The endoribonuclease YbeY from Cyanophyceae presents a site of mixed chemistry. Aromatic side chains and exposed strand backbone lie among charged loops, so a binder has to cover nonpolar surface while finding partners for the polar groups it shields from water.

Target sequence: MVTKITTEIHIENNYYLSSKNNNNAIDLAGIDTIPLSEWFDTWLNALDDSLPQANGYELSLRFTSDREIATFNNQYRQKNQPTDVLAFAALESEVVSPLELTEFLYLGDIVISLDTAYRQAKEQHHSPVTEIAWLASHGLLHLLGWDHPDDYSLKKMWQKQAILLKLVEITD

Starting minibinder, 63 residues: MELFSSLKYLLRRAERFVARLKRKREERGEKEEVEIEVEIKQPIYDSNDRSPYIFVIKVQFRI

The predicted pose of the binder on its target:
């Protein structure tokens, strides 16, 4: 019998409250139908080799605007500009001991700008849903300690993301 | 001034670490209070940078 890992996924859409643009073409009702909790659950179960042993795993995702993500980018990374995704990793702290492996582990927070996601989807010639999946999986891999300091590591990360998207039936 | 859940989580883990350290000192019979500084380093990534930005908080504890 295969034991499924336990996950707790928190999804929040703060775009409406964080944006002042009334004529935005972003389909917020469509965003609400994306089964993100199921995606993260599927992905974490597929990545269990990369997880420290724990009773369960938790993360948060917030959808927001360019305006709000730029404030986070400035506050935490001292870059006063929007970005597509921010990943606040909680596993990689040098100060915190890994001796808490019997607890529910908090992996971190992912923040995605829907403004940037929609622009990038258009530039990449795929749907906003596909772009959101790409950014969410990218953020997840960062929470798990993946990084891309050179072209080789970036390619490996993109290859893993493609596998993850296929698992949730996203095709480009 | 919003603190993300991950930072609150890391602070809580630091508090547990300090509590364990205090218990070990008490088991060894060490009664002198000392101050320690715990440094919390949180990596923050975006899709474009080659390496994360390390967000740092320093917290003082008396044990």
């Amino acid at each position: 019998m295969v034991t499924k890992i336990t996950t707790e996924i928190h999804i929040e859409n703060n775009y409406y409250l964080s944006s002042k643009n009334n004529n935005n073409a972003i389909d917020l009702a469509g965003i609400d139908t994306i089964p993100l909790s199921e995606w993260f659950d599927t992905w974490l179960n597929a990545l269990d080799d990369s997880l420290p042993q724990a009773n369960g795993y938790e993360l948060s995702l917030r959808f927001t605007s360019d305006r709000e993500i730029a404030t986070f980018n400035n506050q935490y990374r001292q870059k006063n500009q929007p970005t597509d995704v921010l990943a606040f990793a909680a596993l990689e702290s040098e100060v915190v001991s890994p001796l808490e492996l019997t607890e529910f582990l908090y992996l971190g927070d992912i923040v995605i700008s829907l403004d940037t996601a929609y622009r990038q989807a258009k530039e990449q010639h795929h749907s906003p849903v596909t772009e959101i999946a790409w950014l969410a999986s990218h953020g997840l891999l960062h929470l798990l300690g993946w990084d891309h300091p050179d072209d080789y590591s970036l390619k490996k990360m993109w290859q893993k993301q493609a596998i993850l998207l296929k698992l949730v039936e996203i095709t480009d | 001034m919003e603190l993300f859940s991950s930072l609150k989580y890391l602070l809580r883990r630091a508090e547990r670490f300090v509590a364990r350290l205090k218990r070990k000192r008490e088991e060894r019979g060490e009664k002198e209070e000392v101050e320690i500084e715990v440094e919390i380093k949180q990596p923050i990534y975006d899709s474009n940078d080659r390496s994360p930005y390390i967000f740092v908080i320093k917290v003082q504890f008396r044990i």

All structures and outcomes here are model predictions, and experiments might show something different. Each variant is made from, and compared with, the best design so far, called the parent sequence.

## Variant 1: Q42L

In the binder's first strand, Q42 lies against target F88 and hydrogen-bonds to the backbone of A89. With leucine, the modelled interface improves, and this becomes the parent sequence. L42 gives up the hydrogen bond but touches both residues, which suggests that nonpolar cover is worth more here. Elsewhere, binder S6 trades packing for hydrogen bonds to the target backbone, and binder L7 reaches target Y76.

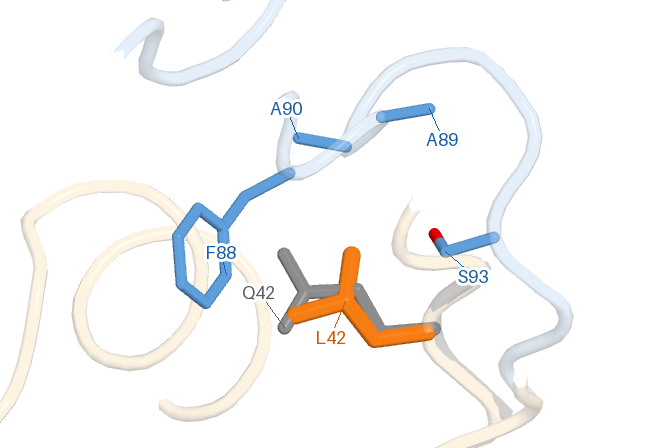
Q42L, with the old side chain gray, the new one orange, and target F88, A89, A90 and S93 blue. These views use one predicted model apiece and draw its polar contacts as dashes; the text follows the consensus of the predictions, so the two can differ.

## Variant 2: L42R

Arginine replaces the leucine that covers target F88 and A89. The modelled interface deteriorates sharply, so L42 stays. The binder can no longer be placed with confidence, leaving its contacts unknown. Burying a long, charged side chain beside F88 is probably too costly.

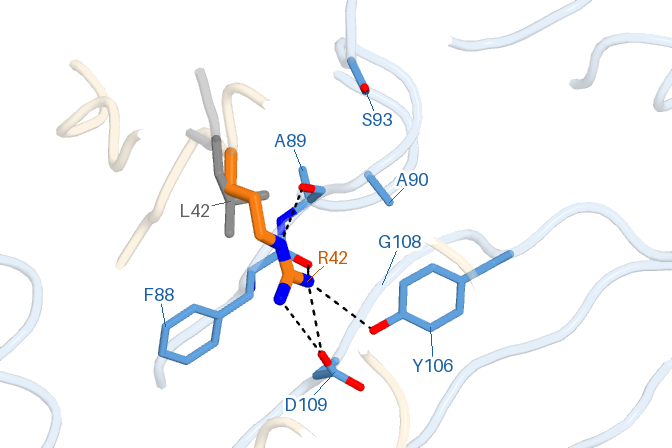
L42R with target F88, A89, Y106 and D109.

## Variant 3: M1L+R50F

Both changes fall in binder loops: M1 touches target Q75, while R50 rests on P149 and forms a salt bridge with D151. The modelled interface is about the same, and neither is kept. L1 and F50 preserve the packing. The lost salt bridge may be worth little, although the paired changes could mask each other.

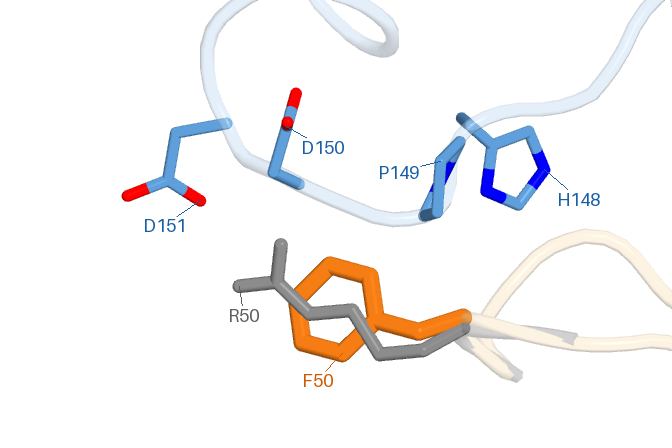
R50F beside target H148, P149, D150 and D151.

## Variant 4: R20Y

R20, in the binder's helix, pairs with target E100. Tyrosine leaves the modelled interface essentially level and is not adopted. Y20 finds no lasting partner, so the salt bridge seems dispensable, as ion pairs exposed to water often are.

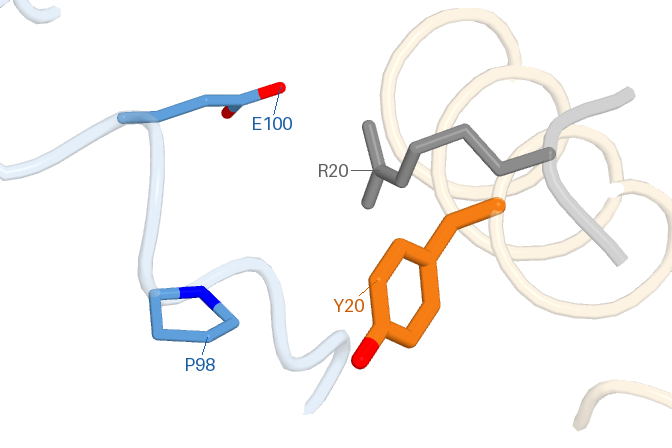
R20Y near target P98 and E100.

## Variant 5: K41R

First-strand K41 meets target E94 through packing, a salt bridge and a hydrogen bond between backbones. Arginine makes no real difference to the modelled interface, and lysine remains. R41 reproduces these interactions, presumably because it is also long and positive.

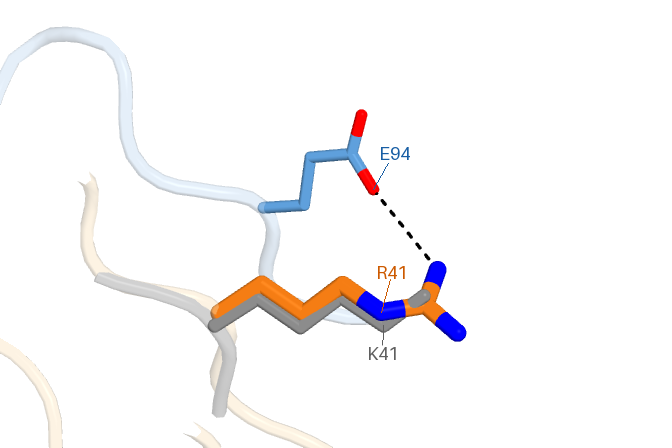
K41R next to target E94.

## Variant 6: I44V

This change trims a carbon from I44, which sits in the first strand against target Y76, R77 and F88. The modelled interface holds steady, and the parent sequence stands. Valine reaches the same residues and adds a backbone hydrogen bond with R77, so either branched side chain appears adequate.

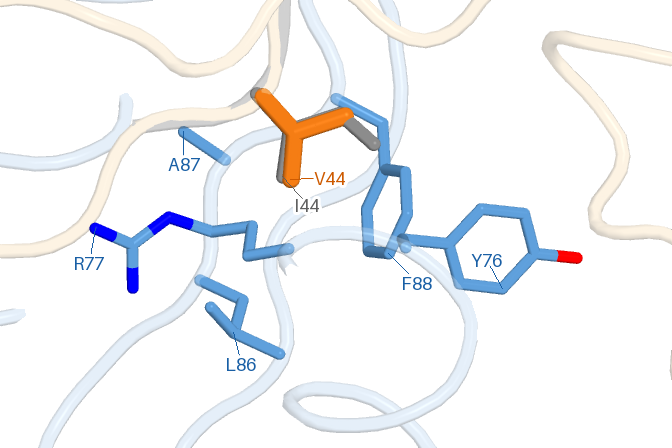
I44V among target Y76, R77 and F88.

## Variant 7: S5V

At the start of the binder's helix, S5 touches target Y106. Valine brings no net change in the modelled interface and is set aside. It keeps that contact and adds a backbone hydrogen bond with target D109, while binder E2 loses both attractive and repulsive contacts. These shifts may cancel.

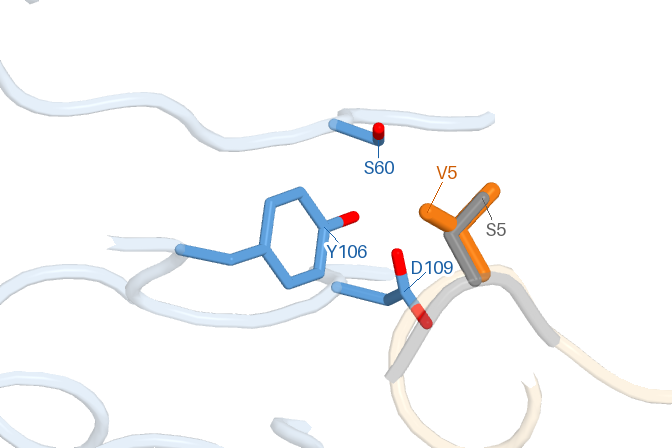
S5V with target S60, Y106 and D109.

## Variant 8: Y9V

One helical turn along, binder Y9 also leans on target Y106. With valine in its place the modelled interface is much as before, so Y9 is retained. V9 still reaches Y106, suggesting that this contact does not require a ring.

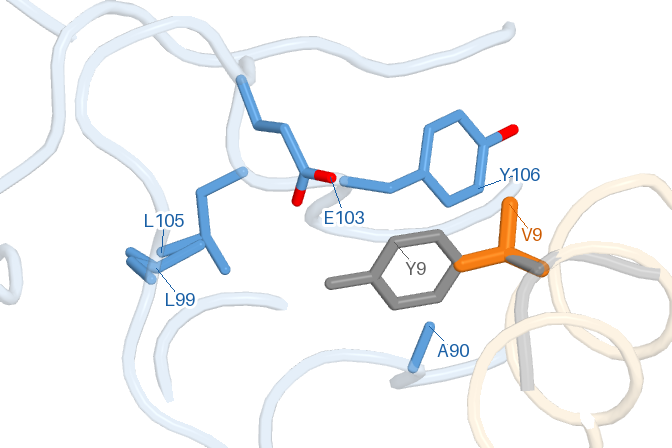
Y9V near target A90, L105 and Y106.

## Variant 9: P43F

First-strand P43 pairs its backbone with target A89 and touches E92 and S93. The modelled interface neither improves nor deteriorates with phenylalanine, and proline stays. F43 loses S93 but keeps E92 and the bond to A89. Backbone pairing may matter more here than the side chain.

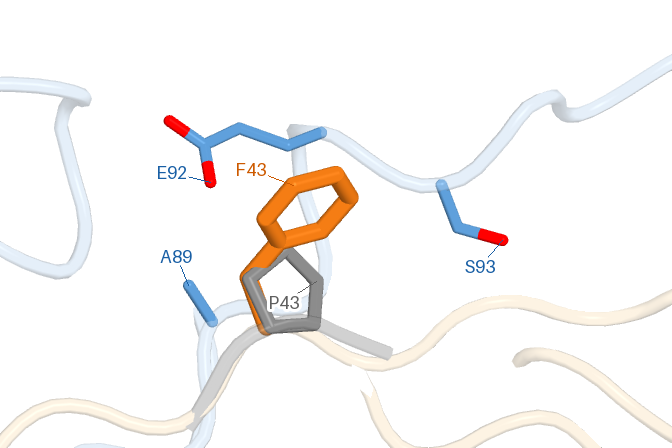
P43F alongside target A89, E92 and S93.

## Variant 10: M1F+S6G

Binder M1 contacts target Q75, and helical S6 hydrogen-bonds to D109 and the backbone of F88. Together the changes leave the modelled interface about level, and they are not carried forward. F1 adds contact with target Y76, while G6 keeps only a backbone hydrogen bond with D109. The serine hydroxyl looks expendable, unless the new ring offsets its loss.

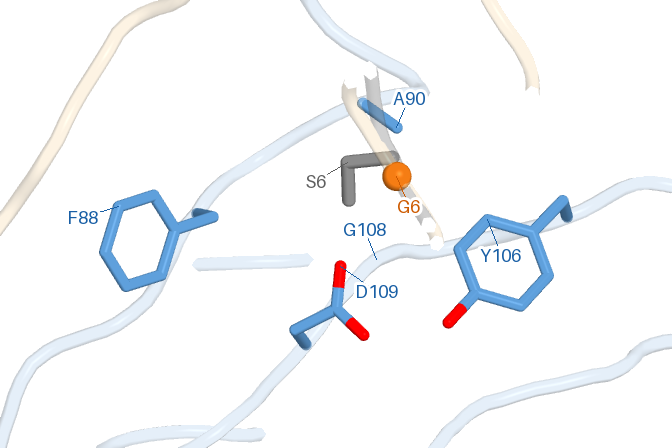
S6G with target F88, G108 and D109.

## Variant 11: E2D

In the binder's opening loop, E2 touches target F72, forms a salt bridge with R62 and makes a backbone hydrogen bond with Y76, but also lies near the like-charged E68. Shortening it to aspartate has little effect on the modelled interface, and E2 remains. D2 holds no stable contact, hinting that glutamate's attractions were roughly balanced by its costs.

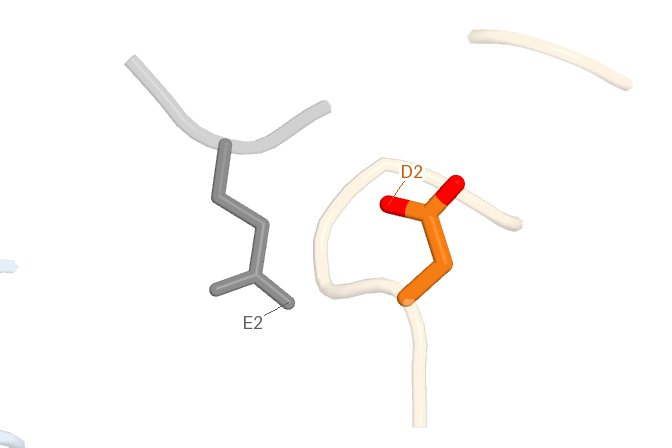
E2D, with the old binder overlaid on the new pose and no target residue near enough to draw.

## Variant 12: R16Y

From the binder's helix, R16 forms a salt bridge with target E103. The tyrosine variant has a comparable modelled interface and is not kept. Y16 settles against target L101, apparently exchanging an ion pair for packing of similar value.

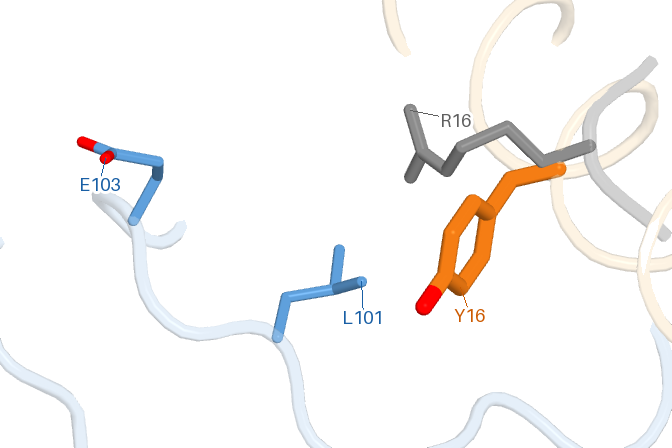
R16Y near target L101 and E103.

## Variant 13: E2I+S6A

Two polar binder residues become nonpolar: E2, by target R62, E68 and F72, and S6, bonded to target F88 and D109. The modelled interface improves, and both changes enter the parent sequence. I2 keeps the F72 contact and the backbone bond with Y76, shedding the salt bridge and the repulsion alike. A6 retains only its backbone bond with D109. Less polar groups may be cheaper to bury, but neither change can be credited alone.

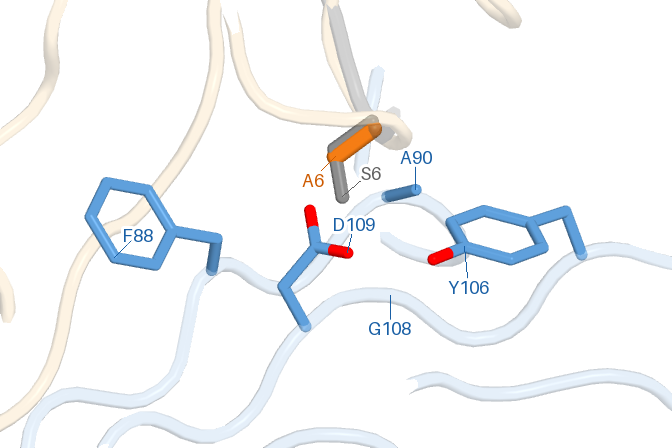
S6A with target F88, G108 and D109.

## Variant 14: F17L

Helical F17 now only grazes target V96 and S97. Leucine leaves the modelled interface practically unchanged, so F17 stays. L17 makes no persistent contact, and there was probably little to lose at this edge.

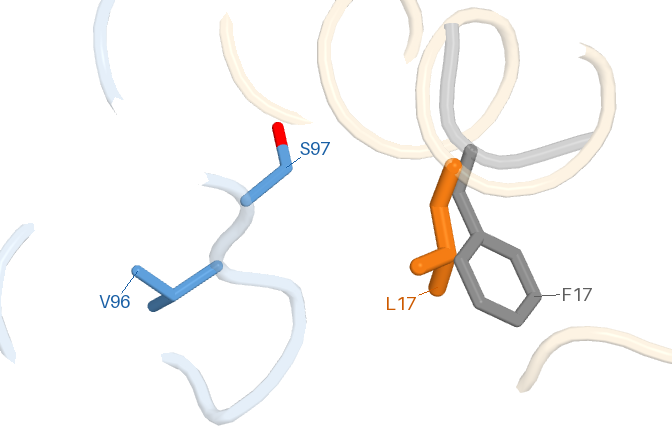
F17L near target V96 and S97.

## Variant 15: R50K

Binder R50 lies along target P149 and D150, bonding to the backbone of D150 and pairing with D151. There is no appreciable shift in the modelled interface with lysine, which is not adopted. K50 keeps only the P149 contact. As with phenylalanine here, arginine's polar contacts seem optional.

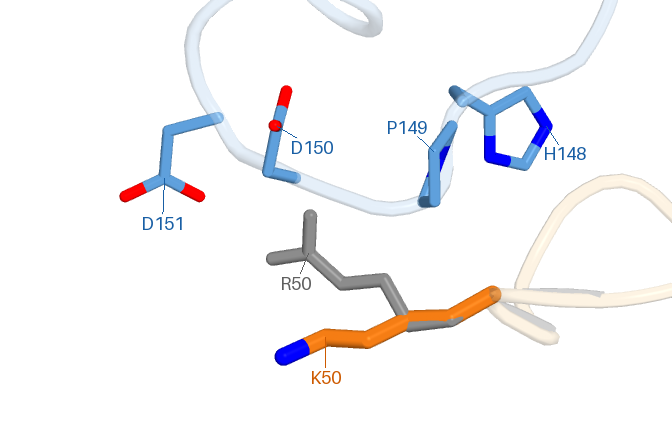
R50K beside target H148, P149, D150 and D151.

## Variant 16: R13K

In the helix, R13 hydrogen-bonds to the side chain and backbone of target S97 and rests on L99. Lysine gives a similar modelled interface, and the parent sequence is unchanged. K13 instead touches target V95 and bonds to its backbone, so this loop seems to offer alternative partners.

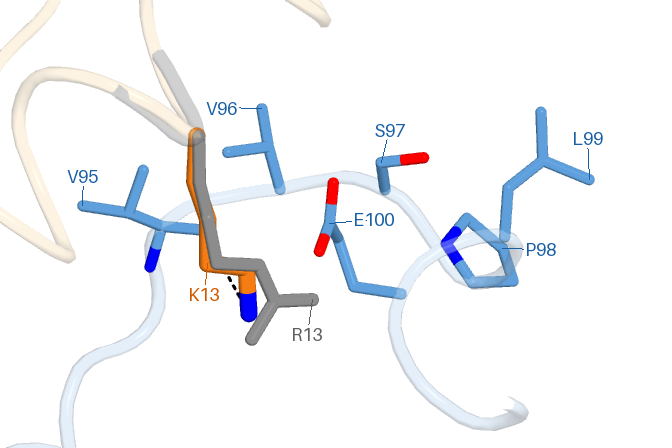
R13K along the target loop from V95 to E100.

## Variant 17: I2F

Binder I2 touches target F72 and makes a backbone hydrogen bond with Y76. Phenylalanine improves the modelled interface and is kept. F2 preserves both contacts, adding packing against target R62 and a backbone hydrogen bond with Q75. Its broad ring probably covers R62 and F72 more fully, without bringing a negative charge near E68.

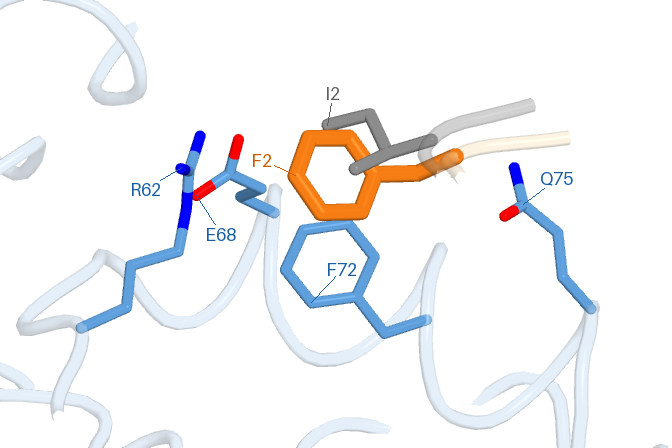
I2F among target R62, E68, F72 and Q75.

## What the predictions favor

The best design is variant 17, which carries E2F+S6A+Q42L. Its modelled interface is confidently predicted and greatly improved over the start.

Final sequence: MFLFSALKYLLRRAERFVARLKRKREERGEKEEVEIEVEIKLPIYDSNDRSPYIFVIKVQFRI

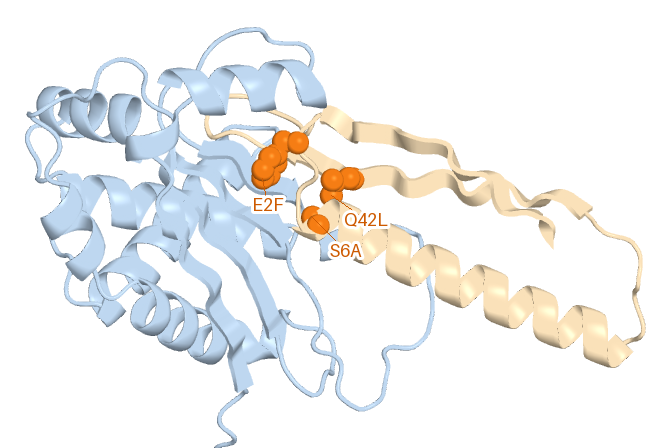
The final complex, with the target pale blue, the binder pale orange and side chains that differ from the start as orange spheres.

The predictions favor nonpolar cover for target F72, Y76 and F88. Of the residues tried, that means phenylalanine at binder position 2, leucine at 42, and isoleucine or valine at 44. A small residue suits position 6, though alanine's own contribution is unresolved.

Binder P43 and Y45 pair their backbones with target A89 and A87, binder F4 sits among the target's aromatic rings, and binder D46 and D49 meet the positive patch of target R77 and K79. These appear to support the interface, but only position 43 was varied.

The tested changes to the charged binder residues at 13, 16, 20, 41 and 50 bring no predicted gain. The clearest thing to avoid is arginine at 42, and by inference other charges buried against target F88. An acidic residue at position 2 also appears less suitable than an aromatic one, even when it can form a salt bridge.